# Substitutions in a minibinder against a Flavobacteriaceae sugar-phosphatase

The target was a sugar-phosphatase from Flavobacteriaceae.

Target sequence: MKLENIKLVVTDMDGTLLNSKHELTPTFFETYNKLKRNNIKFIAASGRQYYSIADKFESILDEITIIAENGAYIRKNGTEILVKSIHIDLLKKVIEYTRTLPNIYIVLCGKTKAYIEQKEENFVNFFKEFYNKYEIVDNLLDNLEDDYFKIALYNPYGAEENIYPFFEKFSEELQIKISGEFWVDIMQLNVNKGTAINLIQNAHNISKDETLVFGDYLNDLEMFQNAGISVAMKNAHPKIKEIASYITESNDEKGVEVFINKLA

Starting binder: GEEEVAEVLFRHIYNGVGSVGKYTAEQIEQRVKYRARKEGKSEEVAEEGTRAVLAMSPEEREALARRVRSDPEEGRRLIRMYIRRARR

Here is the predicted structure of the unmutated complex.
């Protein structure tokens, strides 16, 4: 594989480009400059809130495209390329249903900010790493005036057993995905990192074979399917490693940068 | 059979500490069916497991969950007891 055949690099954030402390290293910006010198487009693709991703890339923000909210929100600088929201009636139905279940915290992920009802300091401090703009409200269903990309559900005892089974019944109307050990994301159908990348590929006439992607988890499956070159992190989920073209070092070992810097 | 149902219920109970006494009948069914499917068990296993959990009081479910965590071997024995109780 040669650098000259690549037109697009897309990377996931947590568990991939960001280390276990949720930081970029200065080494990344050197690697970015290599991509830029070779006229290669760079995209950060994440389940994170746009502002949380953007803060990591402050110095190059006007040069890159960000796929936020698992593909529901695509933005380059001040230009909104895609805004895919959940219908309000369905959103209300899901939130009302969630309230019948024990031990589930709701994060309502809007375009302007995230909304939560939980005031507990431990949760809020944990929450802030992923949501730079947020508001604590008394009732999520009051004044629904934002565009809402995602309902993120948290259970401290594990999402697979204590969230996911109760929401499968919505799978004909909404995407229900386990997004982490303690998290389920609920989004509009046919919105994922893969469909987002495909939109960008079409807009710029970039083929799968010219696309290099890095990822580590199940929300990266569709993205991997839209790339000719897919690279799993050493720390990646076994299913991601199984389908990847290559395996690189872990996120704590700068695996993205290591892989890109080896390309001639 | 009994051992397949016990395997499903062990996971269901173990992972439900603090919540299993609070679930409705529908929620128990949804959760047990998910676990059975995940482990490649039949719908019949899921249905029997669901009935066994629903035959327990909320208090019995929470007590069992604590026992499964603190003493898994005794927890498995108790799970088999509850399965047999539900079969009657």
């Amino acid at each position: 594989m040669k650098l000259e055949n690549i037109k697009l690099v897309v990377t996931d954030m947590d568990g991939t480009l960001l280390n276990s402390k949720h930081e970029l290293t200065p080494t990344f910006f050197e690697t970015y400059n290599k991509l830029k010198r070779n006229n290669i487009k760079f995209i950060a693709a994440s389940g994170r809130q746009y502002y949380s991703i953007a803060d990591k890339f402050e110095s190059i923000l006007d040069e890159i495209t960000i796929i936020a909210e698992n593909g529901a929100y695509i933005r380059k600088n001040g230009t909104e390329i895609l805004v895919k929201s959940i219908h309000i009636d369905l959103l209300k139905k899901v939130i009302e249903y969630t309230r019948t279940l024990p031990n589930i915290y709701i994060v309502l992920c809007g375009k302007t900010k995230a909304y939560i009802e939980q005031k507990e300091e431990n949760f809020v401090n944990f929450f802030k790493e992923f949501y730079n703009k947020y508001e604590i409200v008394d009732n999520l269903l009051d004044n629904l005036e934002d565009d809402y990309f995602k309902i993120a559900l948290y259970n401290p005892y594990g999402a697979e057993e204590n969230i996911y089974p109760f929401f499968e019944k919505f799978s004909e109307e909404l995407q229900i995905k386990i997004s982490g050990e303690f998290w389920v994301d609920i989004m509009q159908l046919n919105v994922n990192k893969g469909t987002a990348i495909n939109l960008i590929q079409n807009a710029h006439n970039i083929s799968k074979d010219e696309t290099l992607v890095f990822g580590d988890y199940l929300n990266d499956l569709e993205m991997f399917q839209n790339a000719g070159i897919s690279v799993a992190m050493k720390n990646a989920h076994p299913k991601i490693k199984e389908i990847a073209s290559y395996i690189t070092e872990s996120n704590d070992e700068k695996g993205v940068e290591v892989f890109i810097n080896k390309l001639a | 059979g009994e051992e397949e149902v016990a395997e499903v219920l062990f996971r269901h109970i173990y992972n439900g500490v603090g919540s299993v006494g609070k679930y409705t009948a529908e929620q128990i069914e949804q959760r047990v069916k998910y676990r059975a499917r995940k482990e490649g068990k039949s719908e019949e296993v899921a249905e029997e497991g669901t009935r066994a959990v629903l035959a327990m009081s909320p208090e019995e479910r929470e007590a069992l969950a604590r026992r499964v965590r603190s003493d898994p071997e005794e927890g498995r024995r108790l799970i088999r007891m509850y399965i047999r109780r539900a079969r009657r």

All structures were predicted, and each outcome came from comparing modelled interfaces rather than from measurement.

(1) R31L replaced binder Arg31 in helix 2, which lay against target Glu161 and Phe166 and hydrogen-bonded to Asn162 and the Glu161 backbone. Predicted binding rose relative to the start, and the variant became the running best. Leu31 rested on target Pro165 and Phe166, a nonpolar patch that probably suited it better than a long, charged side chain. Nearby, binder Lys22 and Gln27 gained hydrogen bonds, while Gln30 and Tyr34 lost theirs.

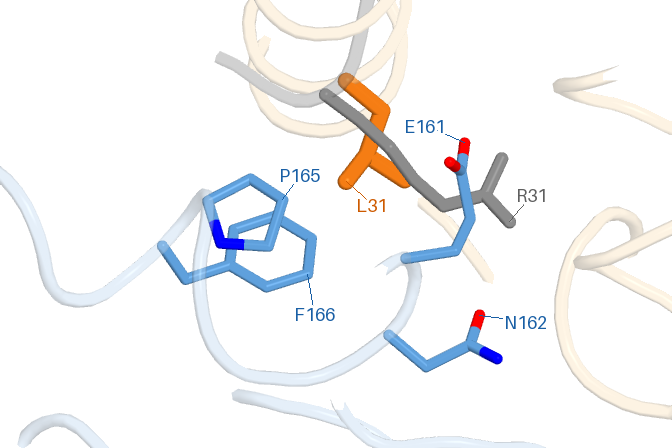
R31L with target Glu161, Asn162, Pro165 and Phe166, showing the old side chain in gray, the new in orange and target residues in blue. In every panel, a dashed line is a polar contact in that particular model; the discussion ignores those that don't recur across predictions.

(2) H12R changed binder His12, a helix 1 residue without lasting target contact. Computed binding was essentially unaltered, and the substitution was not kept. Arg12 formed a salt bridge with target Glu161 and hydrogen bonds to its backbone and Asn162. Binder Asn15, Gly18 and Lys22 lost hydrogen bonds, which may have cancelled the gain.

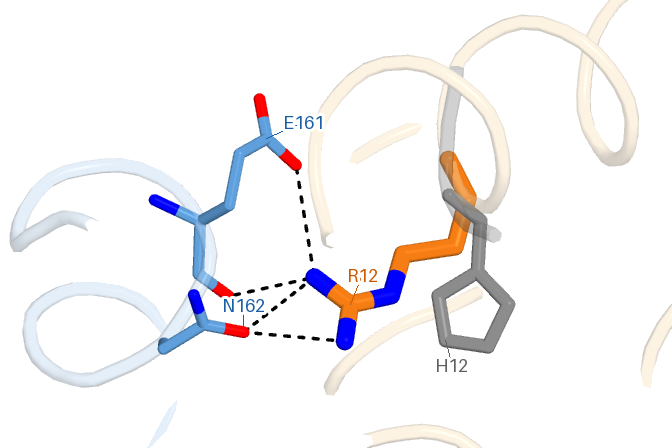
H12R with target Glu161 and Asn162.

(3) R37E reversed the charge of binder Arg37 in helix 2, the salt-bridge partner of target Glu168. Modelled binding deteriorated versus the running best. Glu37 found no stable partner, so the cost probably came from losing the ion pair and placing like charges near each other.

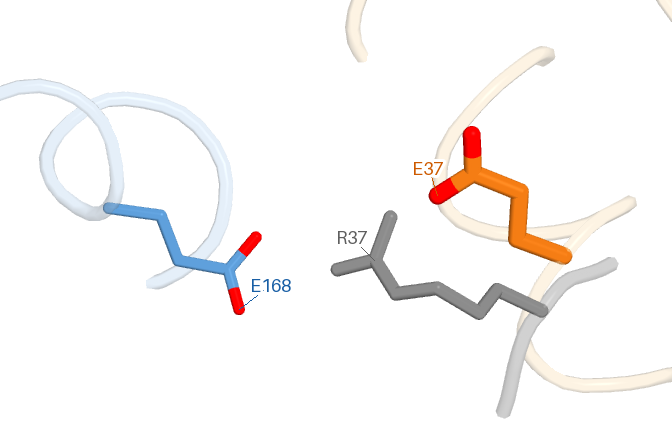
R37E with target Glu168.

(4) S19Q and Y23R altered the binder loop preceding helix 2. Ser19 had hydrogen-bonded to target Asn103, while Tyr23 had covered target Pro102 and Phe166 and bonded to Asn162. Taken together, the substitutions appeared to disfavor predicted binding strongly. Gln19 reached instead to target Asn155, Tyr157 and Asn162, and Arg23 kept only the Asn162 bond. Binder Gly18 and Lys22 also lost contacts, suggesting that the loop had lost its hold on target Pro102 and Asn103.

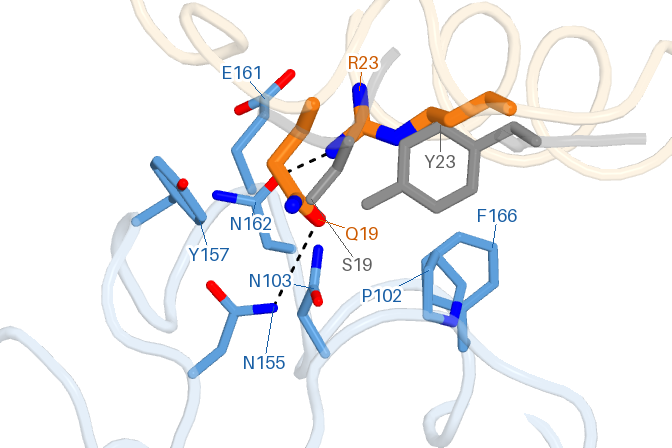
S19Q and Y23R with target Pro102, Asn103, Asn155, Tyr157, Asn162 and Phe166.

(5) L31A and R35A shortened two helix 2 residues: Leu31, which touched target Pro165 and Phe166, and Arg35, which paired with target Glu161. Predicted binding went up, and both were carried forward. Ala31 still touched Phe166, whereas Ala35 made no persistent contact. Binder Arg11 now formed salt bridges with target Glu160 and Glu161, and binder Gln30 regained its bond to target Tyr97. The smaller residues may have made room for this arrangement, though their effects were not separated.

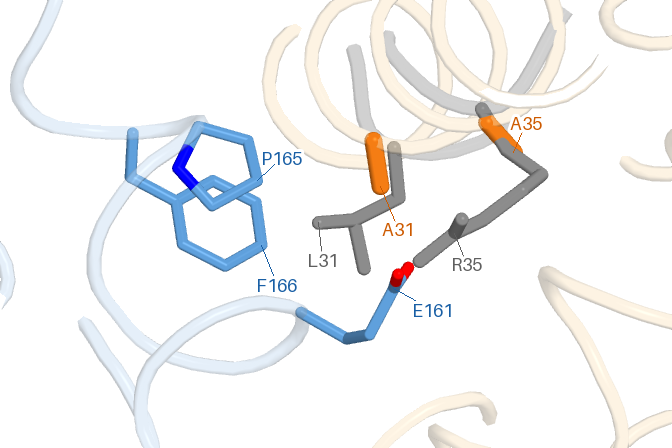
L31A and R35A with target Glu161, Pro165 and Phe166.

(6) R11K and Q27S changed binder Arg11 in helix 1, which bridged target Glu160 and Glu161, and Gln27 in helix 2, which hydrogen-bonded to target Thr100 and lay against Leu101 and Phe166. Computed binding was far weaker than for the running best. The binder could not be placed reliably, leaving new contacts unknown. Serine may have been too short, or lysine less able to span two carboxylates.

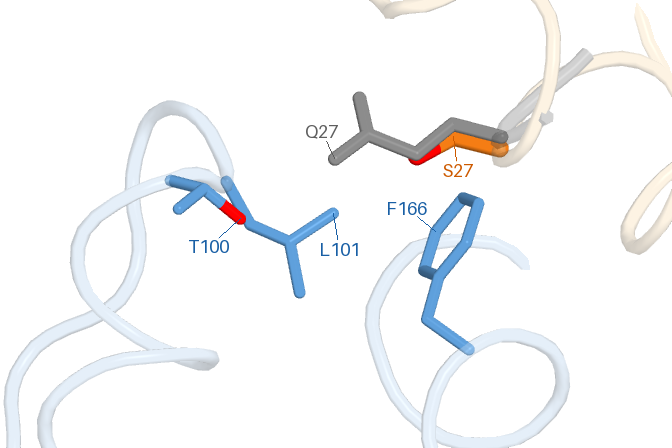
Q27S, laid onto the earlier design's pose, with target Thr100, Leu101 and Phe166.

(7) Y23M replaced the binder loop tyrosine that contacted target Pro102, Asn162 and Phe166. Modelled binding deteriorated sharply versus the running best. Met23 touched only Phe166, and binder Gln30 lost its bond to target Tyr97. Hydrophobic character alone was apparently insufficient, as methionine lacks tyrosine's broad ring and hydrogen-bonding hydroxyl.

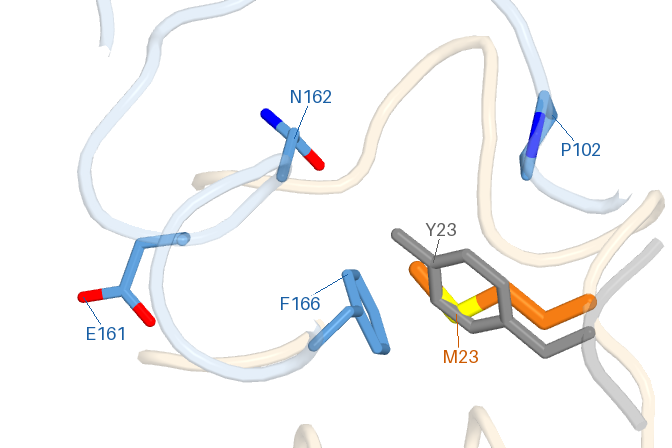
Y23M with target Pro102, Glu161, Asn162 and Phe166.

(8) S19I and Y34A replaced binder Ser19, the partner of target Asn103, and Tyr34 in helix 2, which hydrogen-bonded to target Glu160 and lay across Glu160, Glu161, Tyr164 and Pro165. As a pair, they appeared to disfavor predicted binding heavily, and no dependable pose emerged. Losing the large aromatic contact or the loop hydrogen bond could have been responsible.

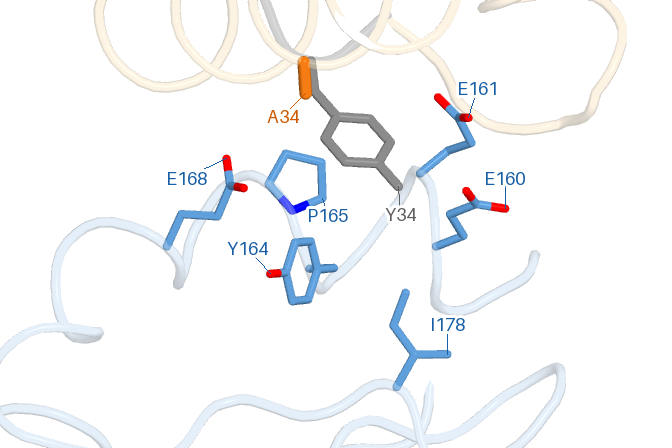
Y34A, laid onto the earlier design's pose, with target Glu160, Glu161, Tyr164 and Pro165.

(9) Q30R and Y34L changed binder Gln30 in helix 2, which bonded to target Tyr97 and touched Phe166, together with the same tyrosine. Predicted binding fell far below the running best, and the binder's position was uncertain. Leucine may have been a poor substitute for the phenol ring, or arginine ill suited beside target Phe166.

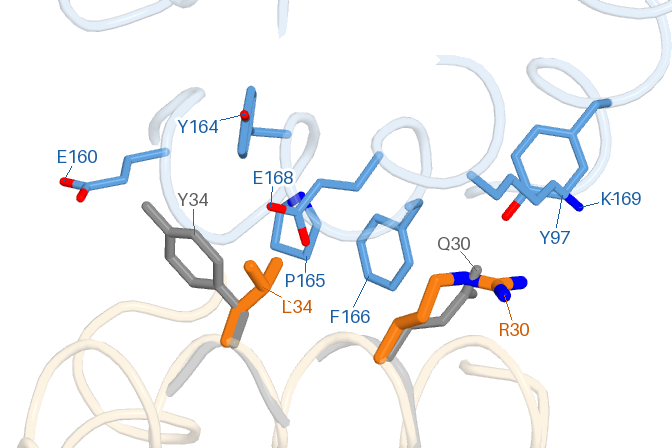
Q30R and Y34L, laid onto the earlier design's pose, with target Tyr97, Glu160, Tyr164, Pro165 and Phe166.

(10) R11Y and Y34V replaced two binder residues that both engaged target Glu160 and Glu161. Much weaker binding was computed, without a trustworthy model of the complex. Tyrosine lacks arginine's charge and valine offers no side-chain hydrogen bond, so the acidic pair may have been left short of partners.

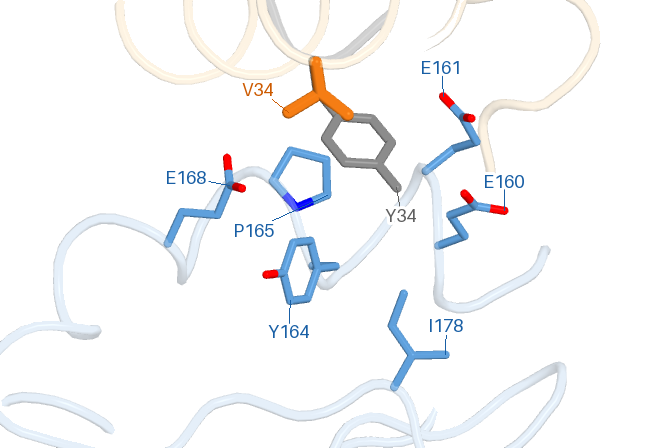
Y34V, laid onto the earlier design's pose, with target Glu160, Glu161, Tyr164 and Pro165.

(11) R11Q and Q30W neutralized the binder arginine facing target Glu160 and Glu161 and enlarged the residue facing Tyr97 and Phe166. Modelled binding deteriorated greatly versus the running best, and contacts could not be assigned. The missing charge and crowding by tryptophan were both plausible causes.

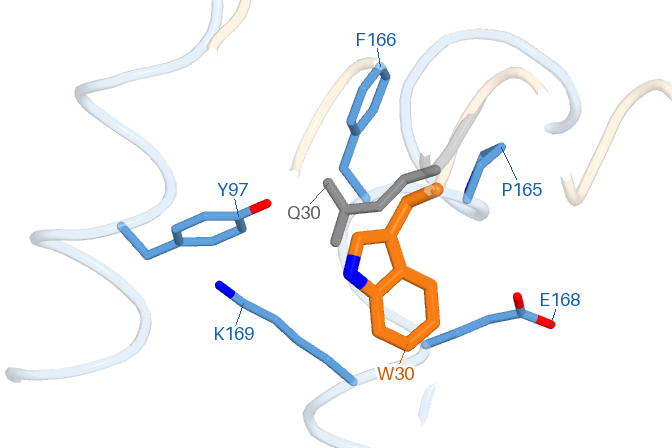
Q30W with target Tyr97, Pro165 and Phe166.

(12) Q30R and A31E introduced charges at two binder positions that touched target Phe166, the first also bonding to Tyr97. Together they appeared to disfavor predicted binding. The binder adopted a different pose, with Arg30 only grazing target His87, Glu172, Glu173 and Leu189, and Glu31 forming a salt bridge with target Lys84 and a hydrogen bond with Gln188. The nonpolar patch probably accommodated the charged pair poorly.

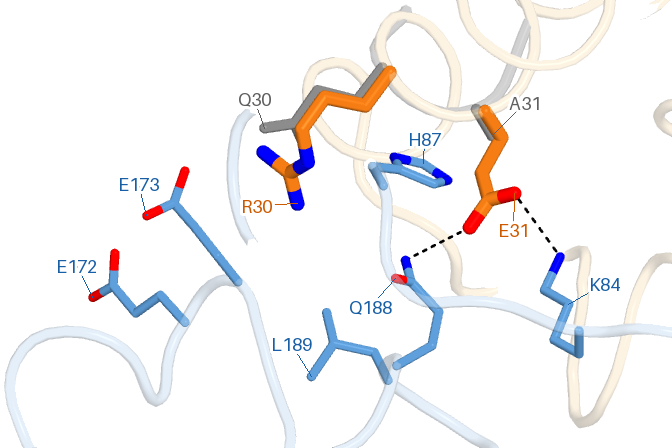
Q30R and A31E, with the old binder laid onto the new pose, beside target Lys84, His87, Glu172, Glu173, Gln188 and Leu189.

(13) V20I and Y23L changed binder loop residues Val20, which had no consistent target contact, and Tyr23, which met target Pro102, Asn162 and Phe166. Predicted binding dropped steeply from the running best, with no reliable placement. In light of Y23M, losing the tyrosine was the likelier cause, although Ile20 may have contributed.

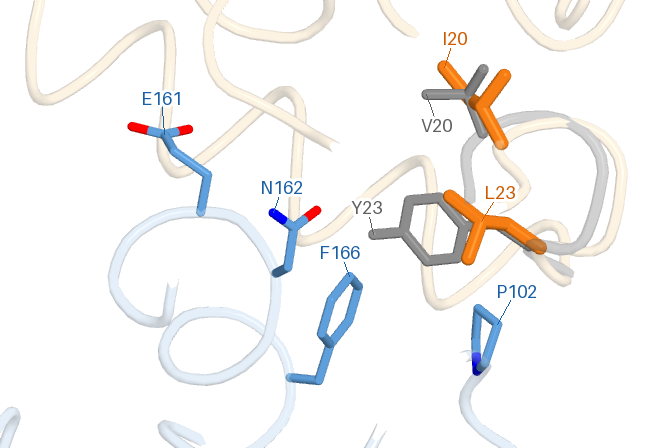
V20I and Y23L, laid onto the earlier design's pose, with target Pro102, Glu161, Asn162 and Phe166.

(14) Q27W and Y34R replaced binder Gln27, set against target Thr100, Leu101 and Phe166, and binder Tyr34, spread over target Glu160, Glu161, Tyr164 and Pro165. Computed binding was much weaker, and the pose was unresolved. Tryptophan may have been too bulky, and arginine, despite the nearby acids, may not have reproduced the ring's packing.

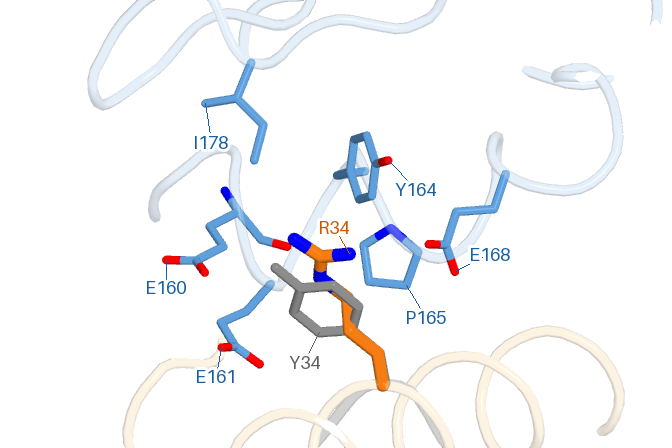
Y34R, laid onto the earlier design's pose, with target Glu160, Glu161, Tyr164 and Pro165.

(15) Q30I and A52V changed binder Gln30, which contacted target Tyr97 and Phe166, and Ala52 in helix 3, which had no regular target contact. Modelled binding improved over the running best, and both were kept. Ile30 gave up the Tyr97 hydrogen bond and settled against target Pro165 and Phe166, while Val52 stayed out of contact. Better nonpolar packing was the likely reason, though an indirect effect of Val52 was not excluded.

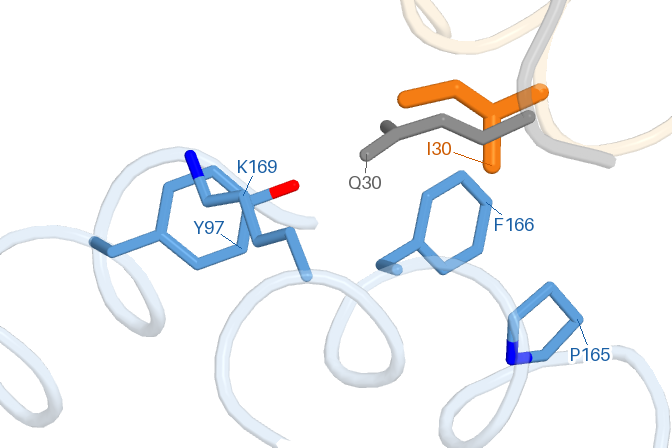
Q30I with target Tyr97, Pro165, Phe166 and Lys169.

(16) G16D and Q27Y replaced binder Gly16 in helix 1, which brushed target Asn162, and Gln27, which bonded to the target Thr100 backbone and touched Leu101 and Phe166. Jointly they appeared to disfavor predicted binding severely, leaving no credible pose. Aspartate may have crowded the target's acidic loop, or tyrosine may not have fitted the glutamine's space.

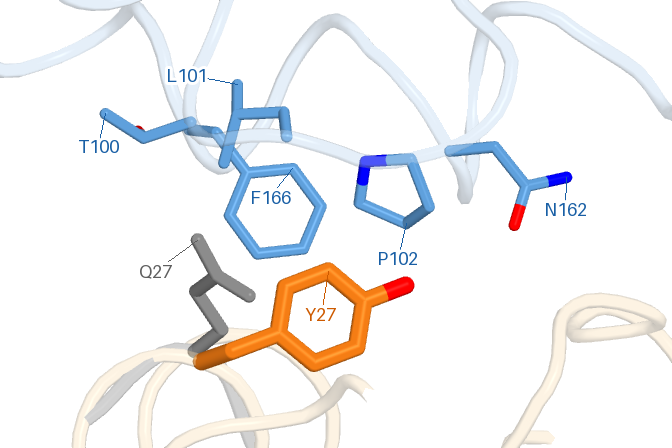
Q27Y with target Thr100, Leu101, Pro102, Asn162 and Phe166.

(17) N15R and K22L changed binder Asn15 in helix 1, which touched target Glu161 and bonded through its backbone to Asn162, and binder loop residue Lys22, which rested on target Pro102. Predicted binding was about level with the running best, and neither was kept. Leu22 preserved the Pro102 contact, but Arg15 had no steady partner and binder Arg11 lost its salt bridges. New hydrogen bonds from binder His12 to target Glu161, and from the binder backbone at Gly16 and Gly18 to target Asn162, may have compensated.

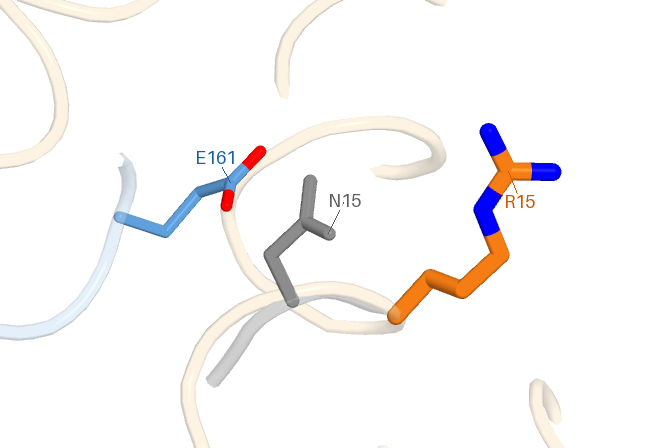
N15R with target Glu161.

The best design overall was variant 15, which carried Q30I, R31A, R35A and A52V. It was predicted to bind far better than the start, with a confidently modelled interface.

Final binder: GEEEVAEVLFRHIYNGVGSVGKYTAEQIEIAVKYAARKEGKSEEVAEEGTRVVLAMSPEEREALARRVRSDPEEGRRLIRMYIRRARR

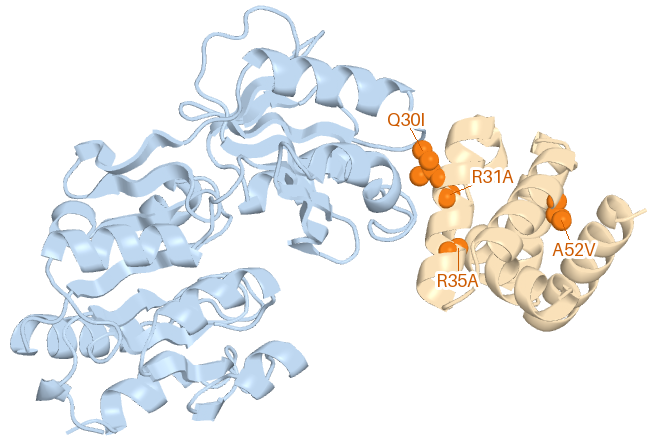
The final complex, with the target in pale blue, the binder in pale orange and side chains that differ from the start as orange spheres.

The predictions favored a binder that covered target Pro165 and Phe166 with compact nonpolar side chains, isoleucine at position 30 and alanine at 31, flanked by two tyrosines. Binder Tyr23 spanned target Pro102 and Phe166 and bonded to Asn162, and its importance was supported by a single substitution. Every variant that replaced binder Tyr34, Gln27 or Ser19 also fared far worse, although each carried a second change.

Around this core, the preferred design met target Glu160, Glu161 and Glu168 with binder Arg11, Arg37 and Lys38. More salt bridges were not always better: adding Arg12 brought no predicted gain, and Arg35 gave way to alanine in an improved variant. The predictions argued against losing either tyrosine, placing an acid at position 37, or charging positions 30 and 31 together, and, less directly, against a much smaller or bulkier residue at position 27.